# Fitting a nanobody to a DUF1805 domain-containing protein

How does a binder cover a surface that offers few side chains for hydrogen bonding? The site on our target, a DUF1805 domain-containing protein, presents aromatic and aliphatic groups on its strands, bordered by loops and a helix. Burying such groups releases water, but the binder must follow their contours without leaving cavities or stranding polar atoms.

Target sequence: MAQVEVEINGKKEQGFEIPLPTAPLVGVYSSNGFVMCGYLNLSAAEKLGVSAAMVKGVKTVDDLLKASIQGMTKKAEEKGVKIGMTGKEALSLLS

Starting nanobody: DVQLVESGGGLVQAGGSLRLSCAASGFISNTLFMYWGRQAPGKGREWVSFIFIDDDETAYASSVKGRFTISRDNAKNTLYLQMNNLKPEDTALYYCAKFSYRNGKPRISWGQGTQVTVSS

Folding the sequences together gives this model.
Amino acid sequence: MAQVEVEINGKKEQGFEIPLPTAPLVGVYSSNGFVMCGYLNLSAAEKLGVSAAMVKGVKTVDDLLKASIQGMTKKAEEKGVKIGMTGKEALSLLS
Amino acid sequence: DVQLVESGGGLVQAGGSLRLSCAASGFISNTLFMYWGRQAPGKGREWVSFIFIDDDETAYASSVKGRFTISRDNAKNTLYLQMNNLKPEDTALYYCAKFSYRNGKPRISWGQGTQVTVSS
């Protein structure tokens, strides 16, 4: 596993890459939300009231930042996250 | 806040076994996953094994797969790491951690760790 620092809106945020058997678990979190790979169970996240969005087909944090959002919780949508924006754009709205 | 307290470390000979425990001081509500990490002297932190809280799906680092087993007891709010066939290179401070969401904010929280030393 590597913890990776990324810069979002001039702030240093934390990312992680965990090599799981099928695909790596990749995510980046900020003070007010996070973006995670397809391992994220959006229904569970919705019940917990988290501001979260999901991308698919990513192997690294850099992949995640460039990937297109394919789903999000209502809390993330209220902060402006939309399908099709990049993970970096979504994290900017969640910071 | 929920505190994480690790125990079960110690000195063991190569080939031996230890079982680590990570006790949460309260509910682990709003936790998406927990994991065991380790840090050897002079090295960065390395994850060892993790578990998703909602379905108990697990994963292992390649260096420990087949030798270590992560599990948890929901009634006791306790995470375990069974370590078998220990090797000197497993010597490290072992800590548990959780990724959780509280008051709209995600974070990773860590325990202080328990030392495991494997002698030849």

All structures and binding effects here are computed from modelled interfaces, and none is measured. Numbering is sequential along each chain and follows no antibody scheme.

The nanobody meets the site with its three binding loops, CDR1, CDR2 and CDR3, and part of its framework. We compare each variant with the working design, meaning the best so far, beginning with the starting nanobody.

## 1. Ile108Tyr

Under Ile108Tyr, predicted binding is greatly improved. In CDR3, Ile108 packs against target Tyr29, whereas tyrosine reaches both Tyr29 and Phe16. Its broad ring plausibly covers this aromatic pair better than a short, branched chain can.

Elsewhere, binder Phe33 gains target Ile18 and Leu25, and binder Tyr35 gains Ile18, while binder Ala59 loses target Leu20. The whole interface may be settling differently. Tyr108 is carried forward in the working design.

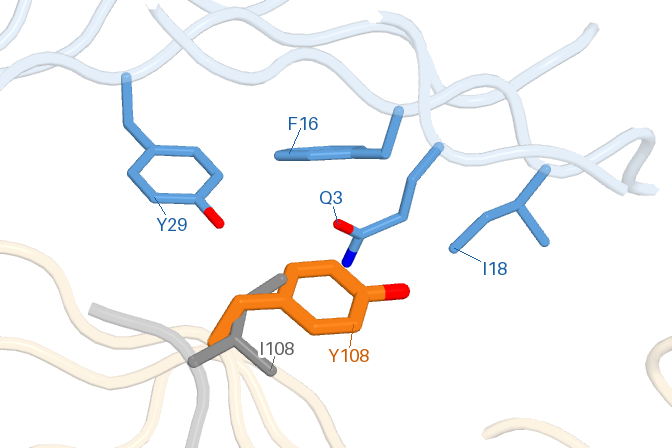
Ile108Tyr, with the old side chain in gray, the new one in orange, and target Gln3, Phe16, Ile18 and Tyr29 in blue. The close-ups each come from a single predicted structure, whose polar contacts are dashed; only those that persist from model to model count as bonds in the text.

## 2. Phe99Asp

After Phe99Asp, modelled binding moves sharply downward. Phe99 in CDR3 lies against target Phe16, Tyr29 and Phe34, and with aspartate the binder cannot be placed reliably. A carboxylate is costly to strip of water, and these rings would probably offer little in return. Phe99 stays.

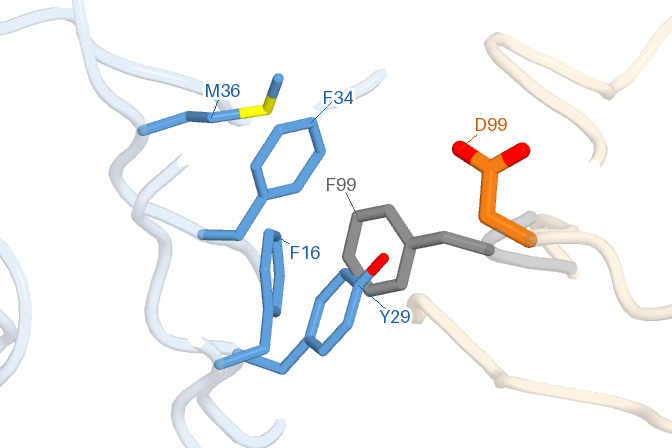
Phe99Asp beside target Phe16, Tyr29, Phe34 and Met36.

## 3. Phe33Leu

The Phe33Leu design shows a large loss in predicted affinity. Phe33 in CDR1 covers the target's strand residues Phe16, Ile18 and Leu25, while the leucine design has no dependable bound structure. Leucine is also nonpolar, so the ring's reach or flat shape seems to matter. The working design is unchanged.

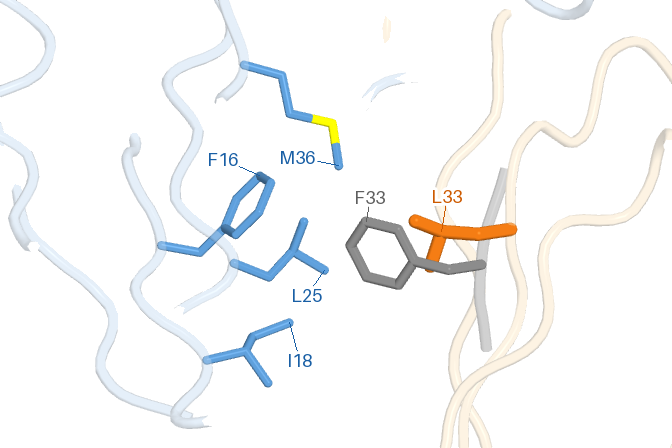
Phe33Leu with target Phe16, Ile18, Leu25 and Met36.

## 4. Tyr35Phe

Tyr35Phe leaves the binder's computed hold on the target looser. Either ring at this CDR1 position touches target Met1 and Ile18, so the contacts do not explain the loss. The chemical difference is a hydroxyl group, and the working design keeps it.

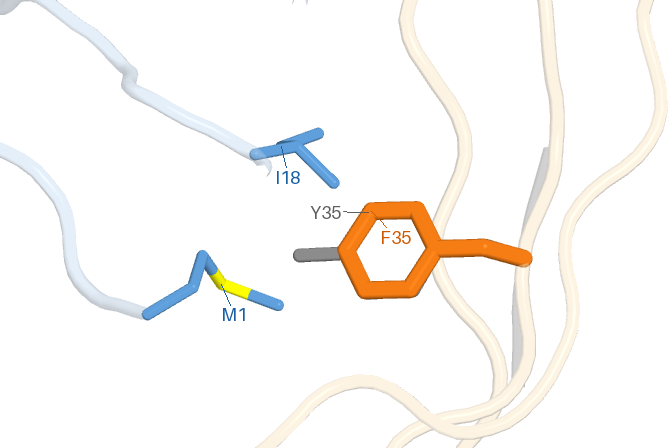
Tyr35Phe next to target Met1 and Ile18.

## 5. Ser29Phe and Phe99Leu

For Ser29Phe with Phe99Leu, the predicted change in binding is a large decrease. Binder Ser29 in CDR1 only grazes target Leu48, whereas binder Phe99 meets target Phe16, Tyr29 and Phe34. Adding a ring at the edge while removing one from the aromatic cluster yields no convincing complex. This design alone cannot apportion the loss, and neither mutation is kept.

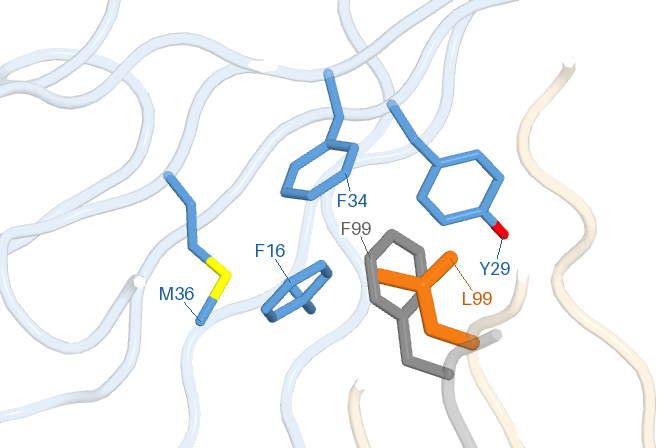
Phe99Leu among target Phe16, Tyr29, Phe34 and Met36.

## 6. Pro106His

Predicted binding is severely impaired by Pro106His. Pro106 in CDR3 nestles against target Tyr29, Asn32, Gly33 and Phe34, and with histidine the binder's placement becomes uncertain. Proline is compact and restricts its backbone, so a larger, polar residue may spoil both the fit and the loop's shape. Pro106 remains.

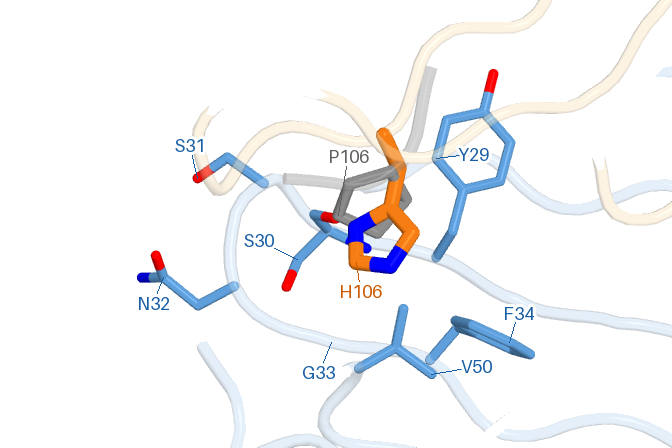
Pro106His beside the target stretch from Tyr29 to Phe34, along with Val50.

## 7. Leu32Ala

With Leu32Ala, modelled binding falls far below that of the working design. Leu32 in CDR1 rests on target Phe34, and the alanine design finds no reliable binding position. A methyl group is probably too short to cover that ring, and we retain leucine.

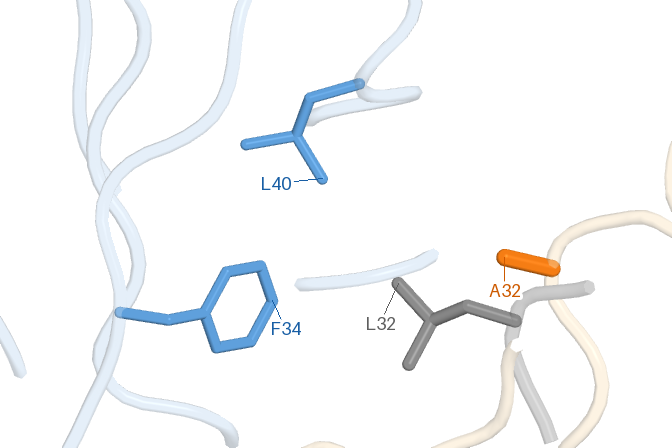
Leu32Ala with target Phe34 and Leu40.

## 8. Lys105Ser

The Lys105Ser design shows essentially no change in predicted affinity. Lys105 in CDR3 forms a hydrogen bond to target Asn32, while serine bonds to the backbone of neighbouring Ser31. One polar contact with this target loop appears to substitute for another. The working design keeps lysine.

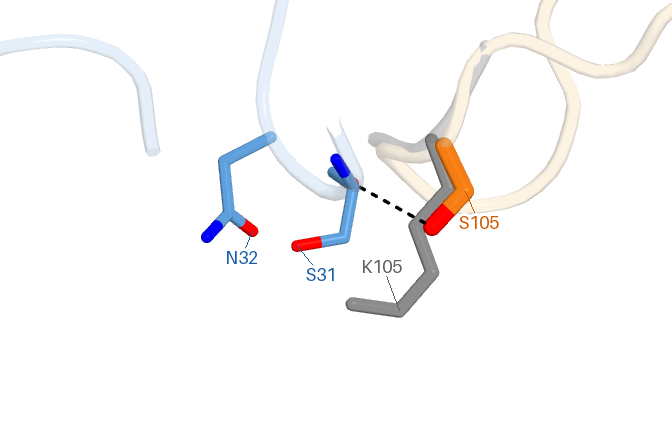
Lys105Ser near target Ser31 and Asn32.

## 9. Phe99Leu

Phe99Leu alone leaves the computed hold much looser. Without the ring that meets target Phe16, Tyr29 and Phe34, no trustworthy complex emerges. This mutation is thus enough to cause a loss like that in design 5, although the effect of Ser29Phe remains unknown. Nonpolar character alone seems insufficient, and Phe99 stays.

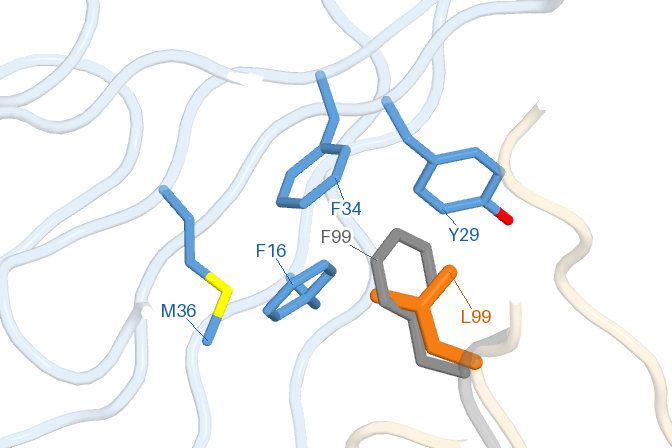
Phe99Leu shown against target Phe16, Tyr29, Phe34 and Met36.

## 10. Phe33Trp

For Phe33Trp, the prediction is a large decrease in binding. Tryptophan still touches target Phe16, Ile18 and Leu25, so the contacts give no explanation. Since smaller leucine and larger tryptophan both fare poorly, we can infer a space closely matched to phenylalanine, which is retained.

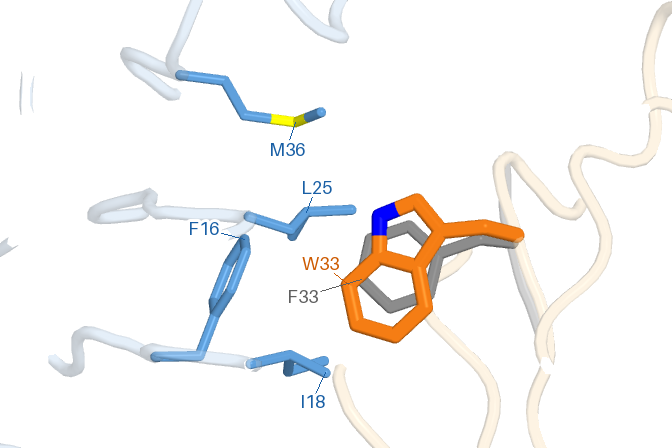
Phe33Trp beside target Phe16, Ile18, Leu25 and Met36.

## 11. Phe33Arg and Asp54Gly

Under Phe33Arg and Asp54Gly, expected binding is greatly impaired. In the working design, Phe33 covers target Phe16, Ile18 and Leu25, while Asp54 in CDR2 hydrogen-bonds to target Asn41 and touches Ala44. The variant cannot be positioned with confidence. Arginine would bring charge to a nonpolar patch and glycine would remove a bonding side chain, so either could contribute. Both are set aside.

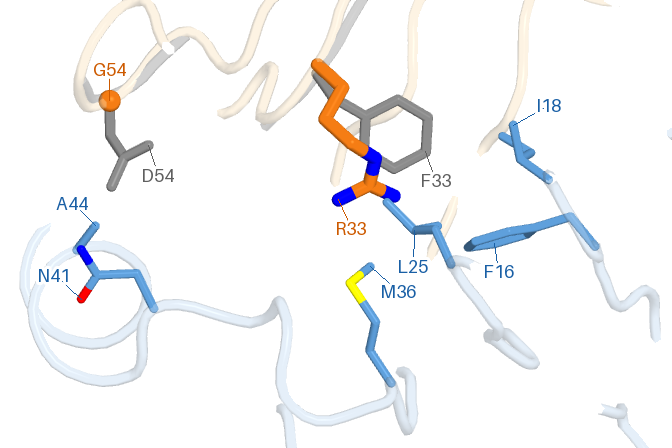
Phe33Arg and Asp54Gly, laid onto the earlier design's pose, with target Phe16, Ile18, Leu25, Met36, Asn41 and Ala44.

## 12. Phe99Leu and Tyr101Phe

After Phe99Leu with Tyr101Phe, modelled binding drops steeply. Tyr101 in CDR3 packs against target Phe34 and Val50 and hydrogen-bonds to the backbone of Ser51. The double mutant gives no dependable structure from which to read new contacts. Because Phe99Leu causes a large loss by itself, we learn little about Tyr101Phe. The pair is not adopted.

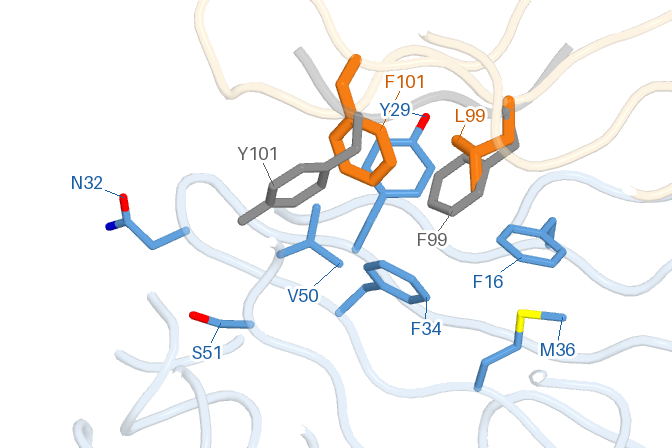
Phe99Leu and Tyr101Phe with target residues including Phe16, Tyr29, Phe34, Val50 and Ser51.

## 13. Phe52Trp and Tyr101Phe

Phe52Trp with Tyr101Phe brings a gain in predicted affinity. In CDR2, Phe52 contacts target Leu20, Leu25 and Tyr39, and tryptophan keeps Leu25 and Tyr39. At binder position 101, phenylalanine gives up the hydrogen bond to target Ser51, retains Phe34 and Val50, and adds Leu48. Binder Leu32 also gains target Met36.

Better nonpolar packing may outweigh the lost bond, but we cannot credit either mutation separately. Both enter the working design.

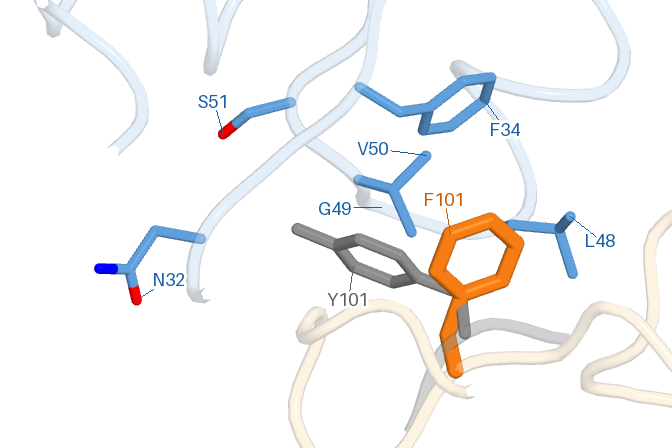
Tyr101Phe near target Asn32, Phe34, Leu48, Gly49, Val50 and Ser51.

## 14. Phe101Val

Phe101Val leaves the predicted hold tighter. Valine loses the ring's contact with target Phe34 but keeps Leu48 and Val50, and binder Lys105 now packs against target Ser31. A compact side chain may suit this aliphatic patch and let CDR3 settle more comfortably. Val101 is carried forward.

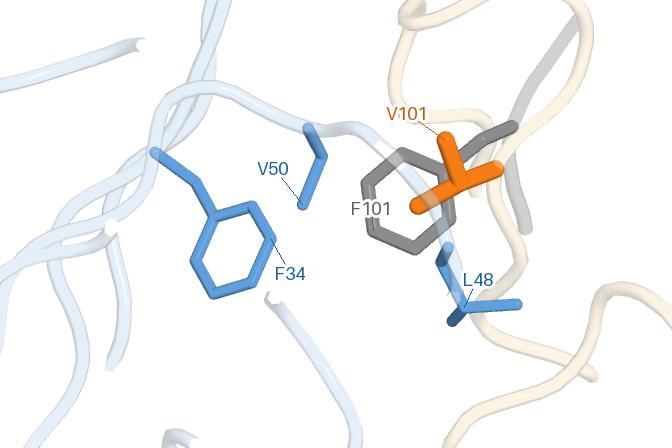
Phe101Val beside target Phe34, Leu48 and Val50.

## 15. Ala59Phe

For Ala59Phe, the computed change in binding is negligible. Ala59 in CDR2 touches target Pro21, and phenylalanine reaches Leu20 as well. The extra contact may add little because binder Phe50 already lies against that leucine. The working design keeps alanine.

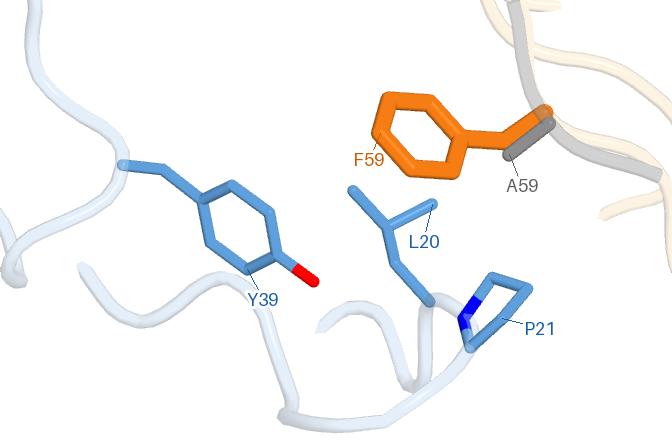
Ala59Phe with target Leu20, Pro21 and Tyr39.

## 16. Phe99Val

Predicted binding is strongly impaired under Phe99Val. In the current working design, Phe99 contacts target Met36 as well as Phe16, Tyr29 and Phe34, while valine leaves the bound arrangement unresolved. Like aspartate and leucine, it presumably lacks the broad face needed to span these residues. Phe99 is retained.

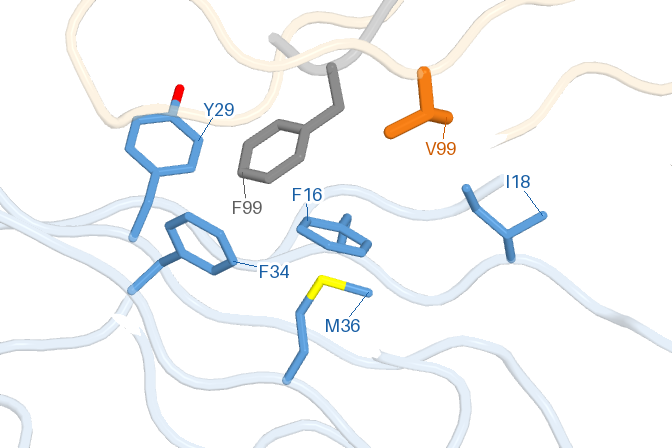
Phe99Val among target Phe16, Ile18, Tyr29, Phe34 and Met36.

## 17. Asp54Ala and Phe99Leu

With Asp54Ala and Phe99Leu, modelled binding moves downward. Binder Ala54 loses the hydrogen bond to target Asn41 and only brushes Ala44. Binder Leu99 scarcely reaches target Phe16 and Met36, and no longer packs against Tyr29 or Phe34.

Binder Phe33, Lys105 and Pro106 also lose their packing with target Ile18, Ser31 and Tyr29, respectively, although framework Tyr95 gains target Met1. This suggests a general loosening that we cannot divide between the mutations. Neither is kept.

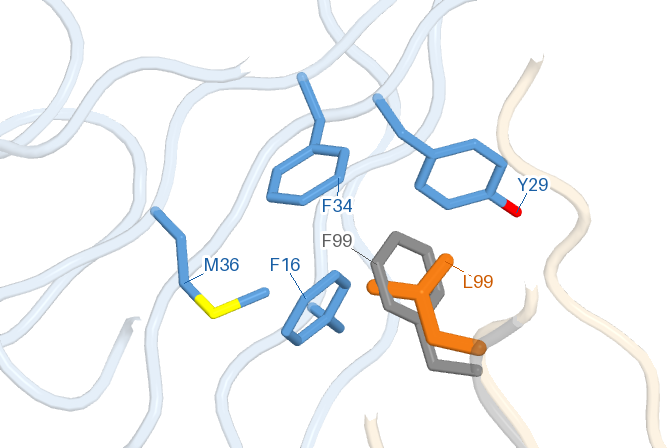
Phe99Leu alongside target Phe16, Tyr29, Phe34 and Met36.

## 18. Phe50Ile and Val101Leu

The design with Phe50Ile and Val101Leu shows a large loss in predicted affinity. Phe50 in CDR2 spans target Leu20 and Leu25, whereas isoleucine reaches only Leu20. Binder Leu101 keeps valine's partners, target Leu48 and Val50. Meanwhile, binder Tyr108 gains target Met1 and binder Ala59 loses target Pro21.

Reduced cover of Leu25 is a plausible cause, but a poorer fit at position 101 cannot be excluded. The working design stands.

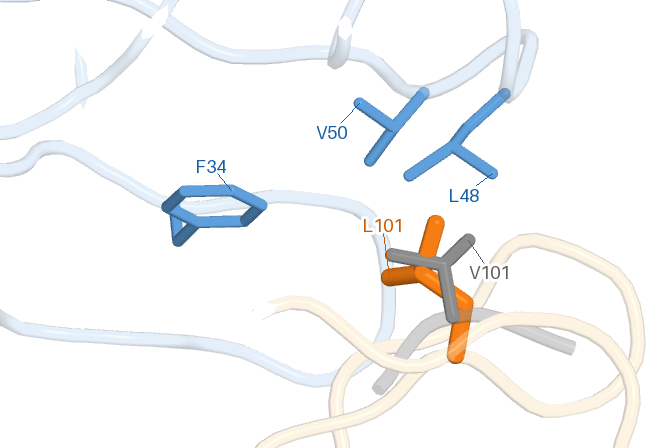
Val101Leu next to target Phe34, Leu48 and Val50.

## 19. Phe50Arg and Tyr108Arg

Phe50Arg with Tyr108Arg leaves the computed hold far looser. Binder Phe50 covers target Leu20 and Leu25, and binder Tyr108 covers target Phe16 and Tyr29. With both replaced, no credible placement is found. Arginine can stack on aromatic rings, but burying charge on these patches probably costs more than it returns. The separate effects are unknown, and neither mutation is adopted.

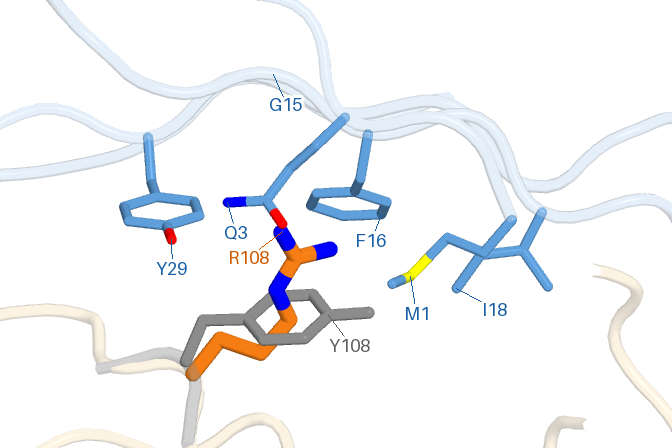
Tyr108Arg with target residues including Met1, Gln3, Phe16, Ile18 and Tyr29.

## The resulting design

The best overall is design 14, which carries Ile108Tyr, Phe52Trp and Tyr101Val, the last by way of phenylalanine. It is predicted to bind far better than the starting nanobody, and its interface is modelled with confidence.

Final sequence: DVQLVESGGGLVQAGGSLRLSCAASGFISNTLFMYWGRQAPGKGREWVSFIWIDDDETAYASSVKGRFTISRDNAKNTLYLQMNNLKPEDTALYYCAKFSVRNGKPRYSWGQGTQVTVSS

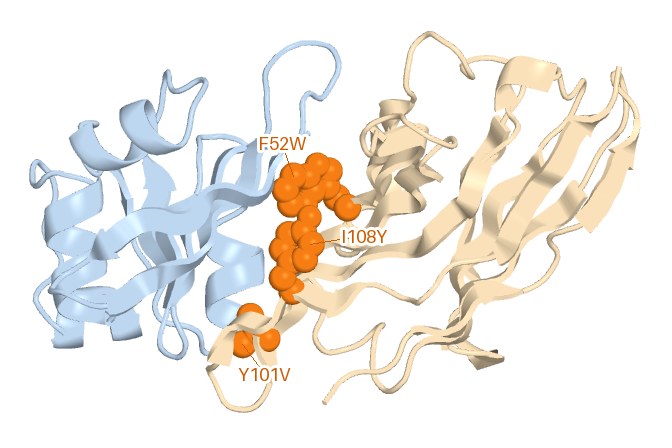
The whole final complex, with the target in pale blue, the binder in pale orange and the side chains that differ from the start as orange spheres.

## What this target wants from a binder

The predictions favor an aromatic core over the target's strands. On the binder, this means phenylalanine at 99 against target Phe16, Tyr29, Phe34 and Met36, phenylalanine at 33 against Phe16, Ile18 and Leu25, and tyrosine at 108 across Phe16 and Tyr29. Around that core they favor binder Leu32, Tyr35 and Pro106, with a compact valine at 101 facing target Leu48 and Val50.

Binder Trp47, Phe50 and Trp52 extend the cover over target Ile18 to Pro21, Leu25 and Tyr39, while binder Asp54 bonds to target Asn41, although no design isolates their contributions. There is more latitude at binder position 59, which accepts alanine or phenylalanine, and at 105, which accepts lysine or serine.

The predictions argue against placing charge in the core, replacing its rings with aliphatic chains, shortening Leu32, enlarging Phe33, removing the hydroxyl of Tyr35 or exchanging Pro106 for histidine. They favor largely nonpolar side chains whose size and shape match each patch.